The starting design is a 121-residue nanobody against the bacterial toxin YoeB, and it has no settled position on the target's surface. All structures and outcomes here come from computational prediction, and none was measured at the bench.

Target sequence: MMEIKELRDDLKLYLKKHNLLKKYNKAKGLFENNPLHPSLNTEILEPKHRLIYSFRIDIQYRAIFLYIDDNEIEIIAITNHYK

Starting nanobody: EVQLVESGGRLVRTGGSLRLSCAASGRISSILAVGWFRQAPGKEREVVAAIRWNSTGTWHADFVKGRFTISRDNAKNTVYLQMNSLKPEDTAVYYCAAAESYDGVGEYRYWGQGTQVTVSS

Folding the sequences together gives this model.
């Protein structure tokens, strides 16, 4: 089962400021159960050789992440635009 | 600090095979990914392949797919590039590089000194 590492404090504050906590928690649950869930649109970011990925929080926001190991990821940023 | 040393580059004929090694030492517990890059005379450096250090996950450039394979041996702290079906255009100095952490852009900050691969007809 996939696990998302506890968010950094600045990312928690960002989610609160933008009213994204509920949407993030829903996306987190979907991701931890199945990273390939269609609503997440999980994808690798360009340039692909950096091995950095994203999943959708909602229509405007995506979580940017990297794998720590096969079963754990770390969220490193939240972006407010498509792609 | 992370130190990287490439080896295995040599002269080979077109159609031949070669395996490059990249041995890592120092603060290797902080490495997130290792990539292979190459630079031919008069050309810009280009990325060949990348591998996650502690988990599964690889990427290969389209121009080497089916011919080159990146892999690792964590017991030896070594990343490999297996190169098959070599062509003269693969002639270059090959470098390995490590990304230690996402420092704004996930860039490769540590580099080896390179190993020369020459492919003759």
């Amino acid at each position: 089962m996939m696990e998302i590492k506890e968010l950094r404090d600045d990312l928690k504050l960002y989610l609160k400021k933008h009213n994204l906590l509920k949407k993030y928690n829903k996306a987190k649950g979907l991701f931890e159960n199945n990273p390939l869930h269609p609503s997440l649109n999980t994808e690798i970011l360009e340039p692909k050789h950096r091995l950095i990925y994203s999943f959708r929080i909602d229509i405007q926001y995506r979580a940017i992440f990297l794998y720590i190991d096969d079963n754990e990821i770390e969220i490193i940023a939240i972006t407010n635009h498509y792609k | 600090e992370v130190q990287l040393v490439e080896s295995g580059g040599r002269l080979v004929r077109t159609g031949g095979s070669l395996r490059l090694s990249c041995a890592a030492s120092g603060r290797i517990s902080s490495i997130l990914a290792v990539g292979w890059f190459r630079q031919a005379p008069g050309k810009e450096r280009e990325v060949v392949a990348a591998i996650r250090w502690n988990s599964t996950g690889t990427w290969h450039a389209d121009f080497v797919k089916g011919r080159f394979t990146i892999s690792r041996d964590n017991a030896k702290n070594t990343v490999y590039l297996q190169m098959n079906s070599l062509k003269p255009e693969d002639t270059a100095v090959y470098y390995c590089a490590a990304a230690e952490s996402y420092d704004g852009v996930g860039e490769y900050r540590y580099w080896g000194q390179g190993t020369q691969v020459t492919v003759s007809s």

Residues are numbered sequentially along each chain, without an antibody numbering scheme, and belong to the nanobody unless marked as the target's. Each trial is made from, and compared with, the best design so far, called the parent sequence.

The first trial, S55Y/V105E, adds an aromatic ring to CDR2 and a negative charge to CDR3, where neither original residue has a defined partner. Predicted binding is about the same, and the parent sequence stays. The nanobody's placement is still too uncertain to interpret.

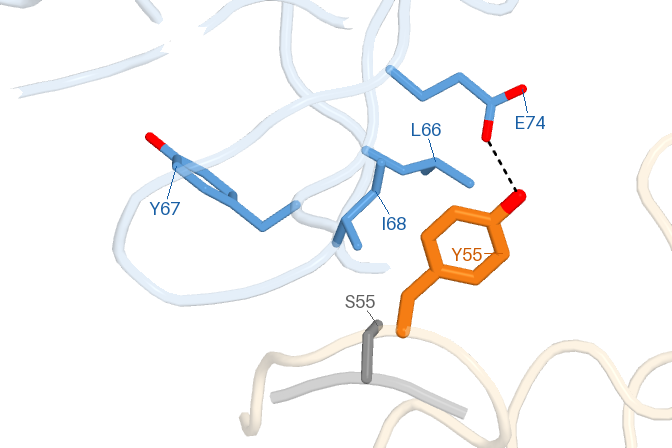
S55Y near target L66, Y67, I68 and E74, with the old binder laid onto the new pose, the old side chain gray, the new one orange and target residues blue. Here and below, any dashes link polar atoms that lie close in one sampled model; only those that persist from model to model count as bonds in the text.

Y102V/Y108L exchanges two CDR3 tyrosines, also without assignable contacts, for aliphatic residues. The pair is predicted to destabilize the complex. No dependable pose emerges to show why.

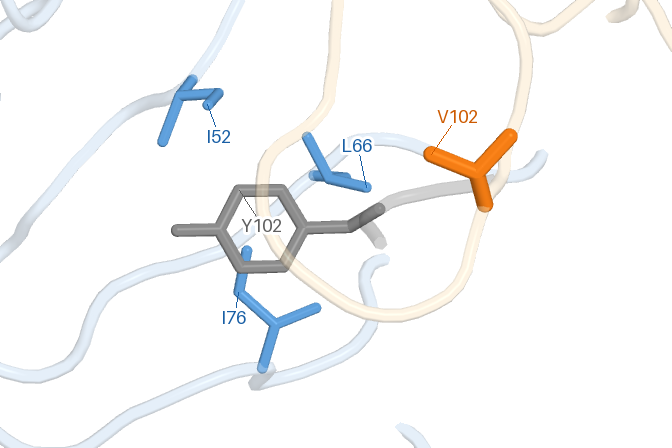
Y102V beside target I52, L66 and I76.

I51F/Y108I enlarges a CDR2 side chain and removes the ring of Y108, again with no established contacts. This variant is predicted to bind more weakly, and it remains unplaced. Both replacements of Y108 accompany a loss, which hints that the tyrosine is useful, although neither is tested alone.

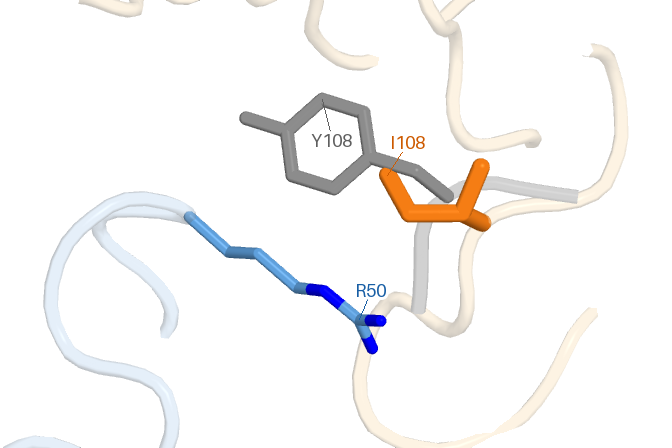
Y108I near target R50, with the old binder laid onto the new pose.

A33P/N54S puts proline in CDR1 and shortens a polar side chain in CDR2, at positions with no defined partners so far. The variant is predicted to bind far more tightly and becomes the parent sequence. It adopts a definite pose: S54 hydrogen-bonds to the backbone of target Y67 and rests against target I68, while P33 grazes target H49 and R50. Proline may stiffen its loop, and the small serine may fit close to the target's strand, but their contributions cannot be separated.

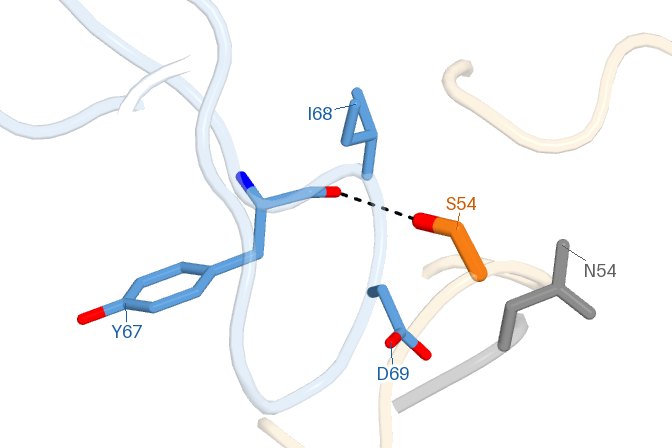
N54S beside target Y67, I68 and D69.

P33L/T56G replaces that lightly touching proline along with T56, which hydrogen-bonds to target D70 through both backbone and side chain. Weaker binding is predicted. L33 packs against target R50 and L51, but G56 holds no steady contact and S54 loses its bond to target Y67. The extra packing apparently cannot repay the lost hydrogen bonds or loop rigidity.

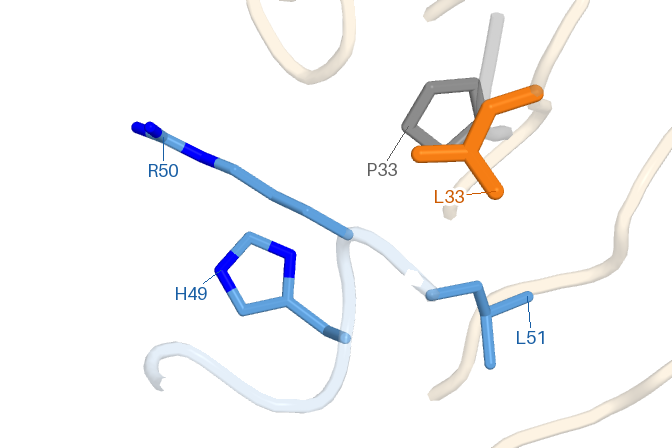
P33L beside target H49, R50 and L51.

S55G/Y102A trims S55, which brushes target Y67, D69 and D70, and Y102, which lies against target L66 and I76. Predicted stability is essentially unchanged, so the parent sequence stays. A102 makes only faint contacts, and S54 and T56 each lose a hydrogen bond. New packing of T56 against target D69 and Y108 against target R50 may compensate.

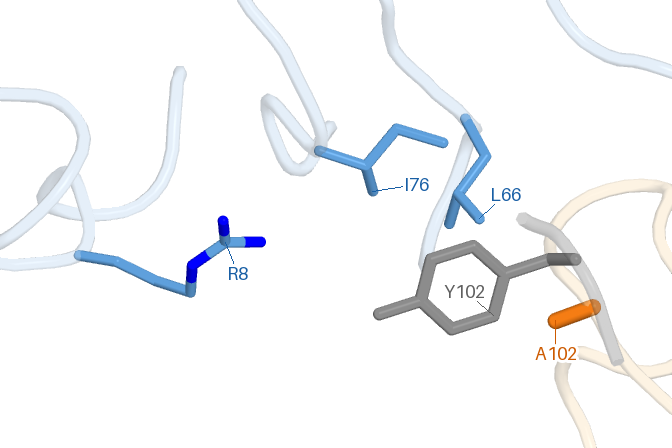
Y102A beside target R8, L66 and I76.

P33E/S54Y places an acid near target H49 and R50 and a large ring where serine bonds to the backbone of target Y67. These substitutions are predicted to destabilize the complex greatly, and the pose becomes uncertain. Glutamate might seem a natural partner for arginine, but loop shape or limited room at position 54 may matter more.

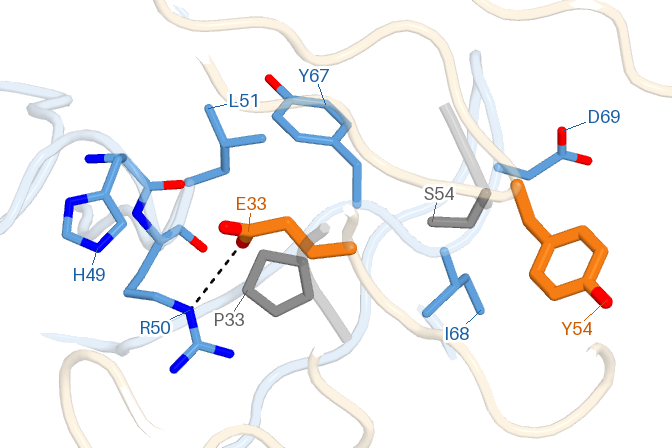
P33E and S54Y with target H49 to L51 and Y67 to D69.

P33S/R52I changes the proline together with R52, which hydrogen-bonds to the backbone of target R50 and L51 and leans on target L51 and L66. The result is predicted to bind far more weakly, with no reliable placement. Isoleucine's side chain cannot donate arginine's hydrogen bonds, a plausible cause, though losing proline may also contribute.

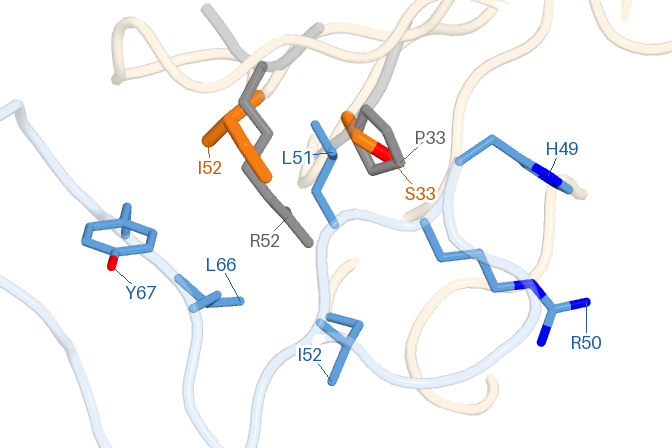
P33S and R52I with target H49 to I52, L66 and Y67.

G106W adds a bulky side chain to a CDR3 glycine whose backbone hydrogen-bonds to target R50. It is predicted to destabilize the complex. Tryptophan packs against the same arginine, but the hydrogen bond disappears, suggesting that a close backbone approach is worth more here than added surface.

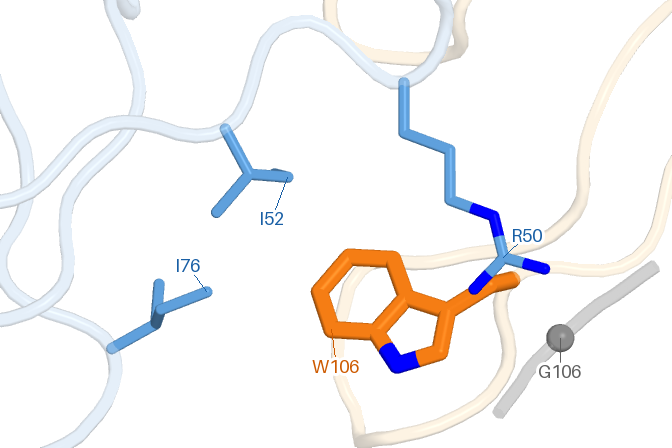
G106W beside target R50, I52 and I76.

G57P/Y102R alters a glycine that skims target L51 and D70 and the tyrosine lying on target L66 and I76. The pair is predicted to stabilize the complex and is carried forward. P57 packs against target Y67, while R102 keeps the contact with target L66 and forms a salt bridge with target E74, despite the like charge of target R8 nearby. S54 now bonds to the backbone of target I68, and S55 settles against target D69. The gain could come from the salt bridge, a firmer CDR2 or both.

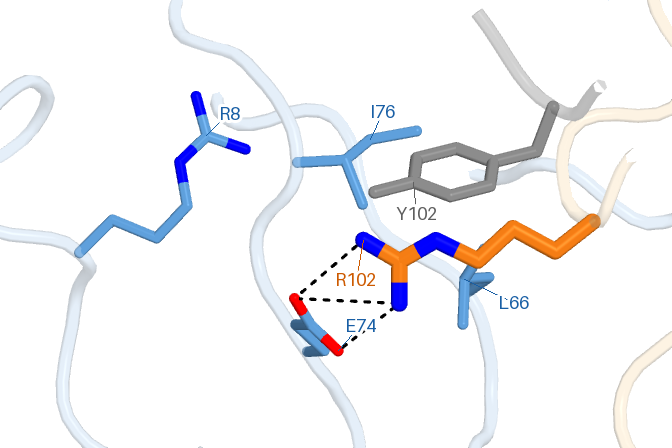
Y102R among target R8, L66, E74 and I76.

P33A/V105I restores the starting alanine and lengthens a CDR3 valine, at two positions that only graze target R50. Predicted binding is much weaker, and the nanobody loses its defined pose. Such light contacts hardly explain so large an effect, which fits a role for P33 in shaping its loop, although V105I may share the blame.

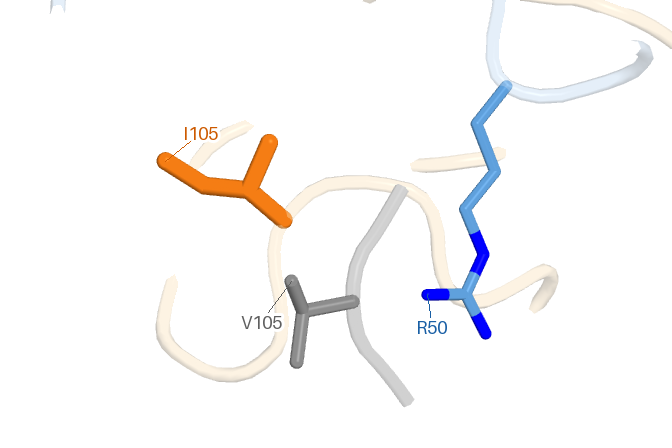
V105I near target R50, with the variant laid onto the earlier design's pose.

P33V/S55K replaces the proline beside target H49 and R50 and the serine resting on target D69. The combination is predicted to destabilize the complex severely. V33 touches much as proline did, but K55 finds no steady partner despite its opposite charge to target D69. I31 loses its packing and R52 its bond to target R50, so the substitutions seem to disturb how the loops sit.

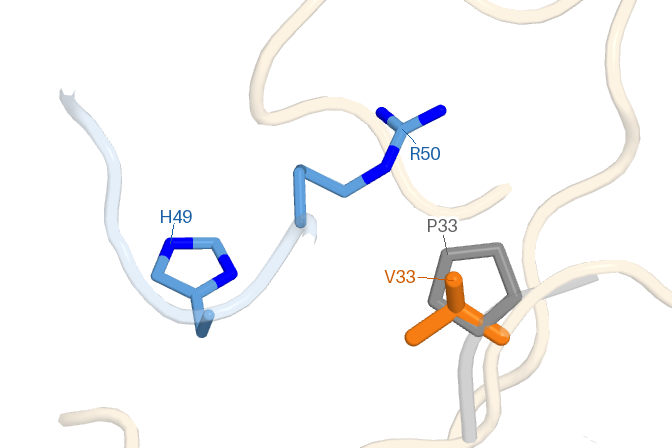
P33V beside target H49 and R50.

A50S/W59Q makes two CDR2 residues more polar; both sit against target H49, and W59 also covers target K48. This variant is predicted to bind far more weakly. No trustworthy pose remains, and a likely reason is the loss of nonpolar packing against this helical part of the target.

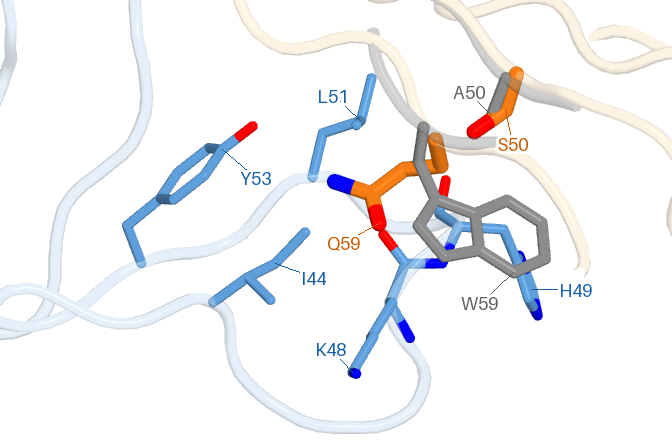
A50S and W59Q near target K48, H49 and L51, with the variant laid onto the earlier design's pose.

S55D/G106R introduces charges where serine meets target D69 and glycine now lightly touches target R50. A large destabilization is predicted, leaving the placement unresolved. Each new side chain would face a like charge in the parent sequence's pose, so repulsion is plausible, as is crowding.

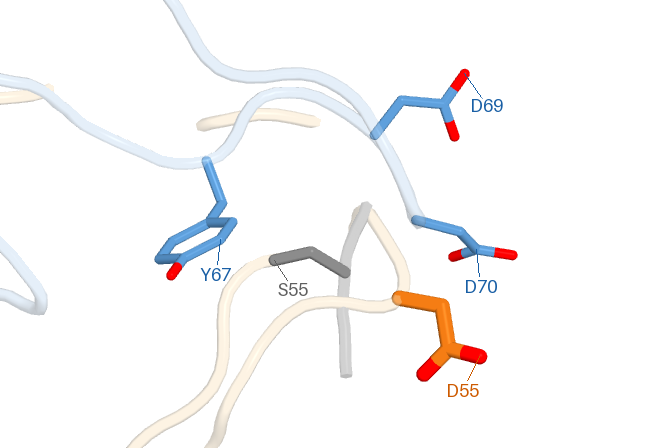
S55D beside target Y67, D69 and D70.

I31L moves the branch point of a CDR1 side chain that packs against target L66 and I68. The variant is predicted to bind more tightly and becomes the parent sequence. L31 retains only the packing with target I68, so its contacts do not explain the gain. Leucine may simply suit the loop's conformation better.

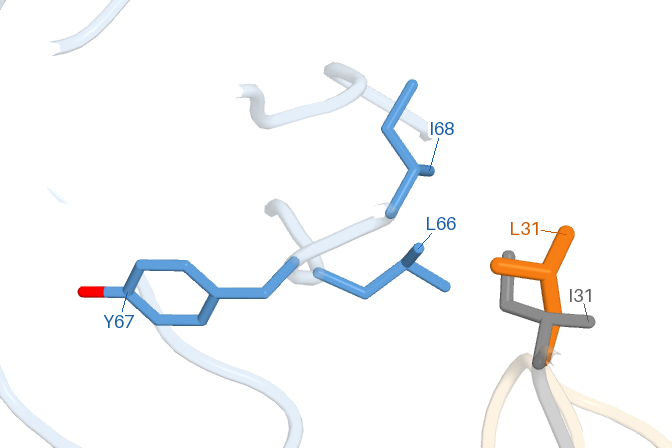
I31L beside target L66, Y67 and I68.

S55G, this time alone, removes the side chain resting on target D69. It is predicted to destabilize the complex greatly. G55 has no lasting contact, T56 loses its backbone bond to target D70, and Y108 no longer packs against target R50. The same substitution made little difference alongside Y102A in an earlier parent sequence, so serine may matter more once CDR2 includes P57 and sits against target D69.

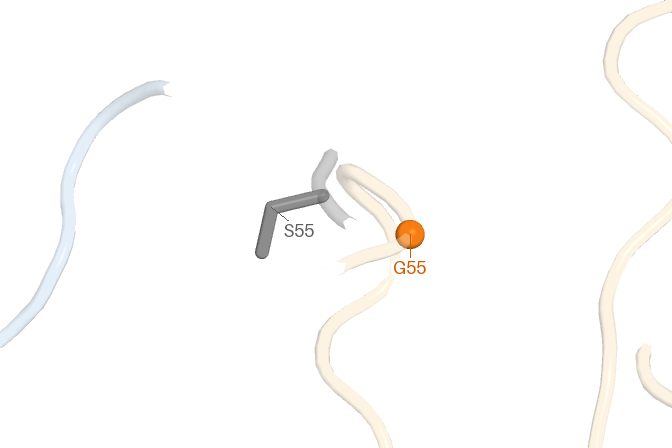
S55G, with the old binder laid onto the new pose and no target residue close enough to be drawn.

V105I, also alone, adds one carbon to the valine that brushes target R50. Binding is predicted to weaken. I105 only skims target R50 and I52, while that arginine loses its packing with P33 and its hydrogen bond to the G104 backbone. Even a little extra bulk may displace it from its partners.

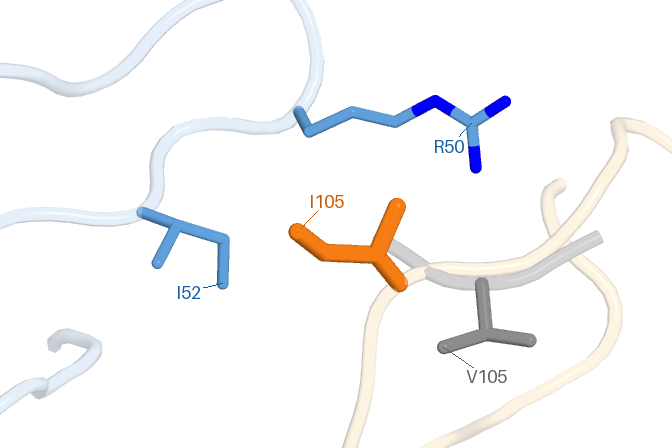
V105I beside target R50 and I52.

R52H/W59E replaces the arginine bonded to the backbone of target R50 and L51 and the tryptophan covering target K48 and H49. The variant is predicted to bind far more weakly and has no clear pose. Histidine probably lacks arginine's reach, and glutamate offers no broad ring for packing, but the trial cannot apportion the loss.

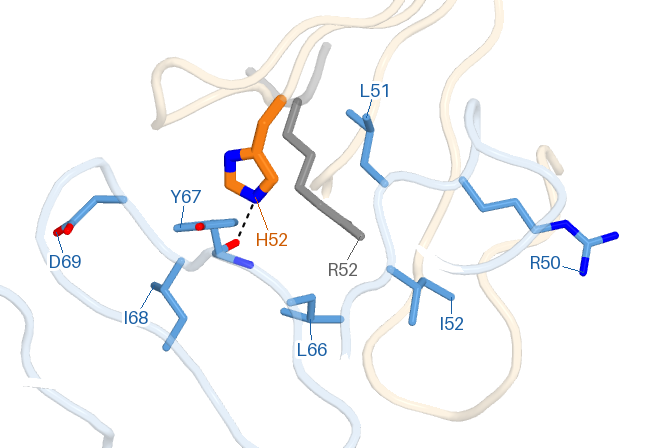
R52H with target R50 to I52 and L66 to D69.

The best design overall carries I31L/A33P/N54S/G57P/Y102R. It has a confidently modelled interface and is predicted to bind far more tightly than the starting nanobody.

Final sequence: EVQLVESGGRLVRTGGSLRLSCAASGRISSLLPVGWFRQAPGKEREVVAAIRWSSTPTWHADFVKGRFTISRDNAKNTVYLQMNSLKPEDTAVYYCAAAESRDGVGEYRYWGQGTQVTVSS

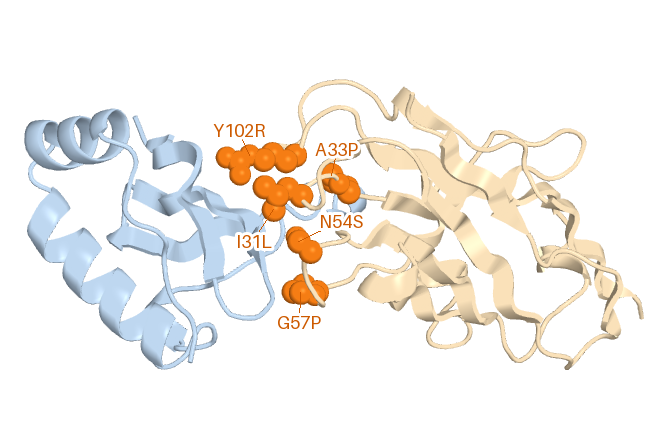
The whole final complex, with the target pale blue, the nanobody pale orange and side chains that differ from the start as orange spheres.

Against YoeB, the predictions favor a binder that grips both the target's K48 to L51 segment and its L66 to D70 stretch. On the first, they favor a broad aromatic at 59 and a small nonpolar residue at 50, with framework V47 and the hydrogen-bonding Y108 also surrounding target H49. Arginine at 52 links the two regions, bonding to the backbone of target R50 and L51 while packing against target L66. Target R50 is held by P33 and the backbones of G104 and G106, with valine preferred to isoleucine at 105.

Along the second stretch, the favored pattern is leucine at 31 against target I68, small hydroxyl-bearing residues at 54, 55 and 56, and proline at 57 against target Y67. Arginine at 102 combines packing with a salt bridge to target E74. The predictions argue against bulk at 105 or 106 and against glycine at 55 in the final loop. On the evidence of paired substitutions, they also discourage charge at 55 and replacing P33, R52, W59 or Y108.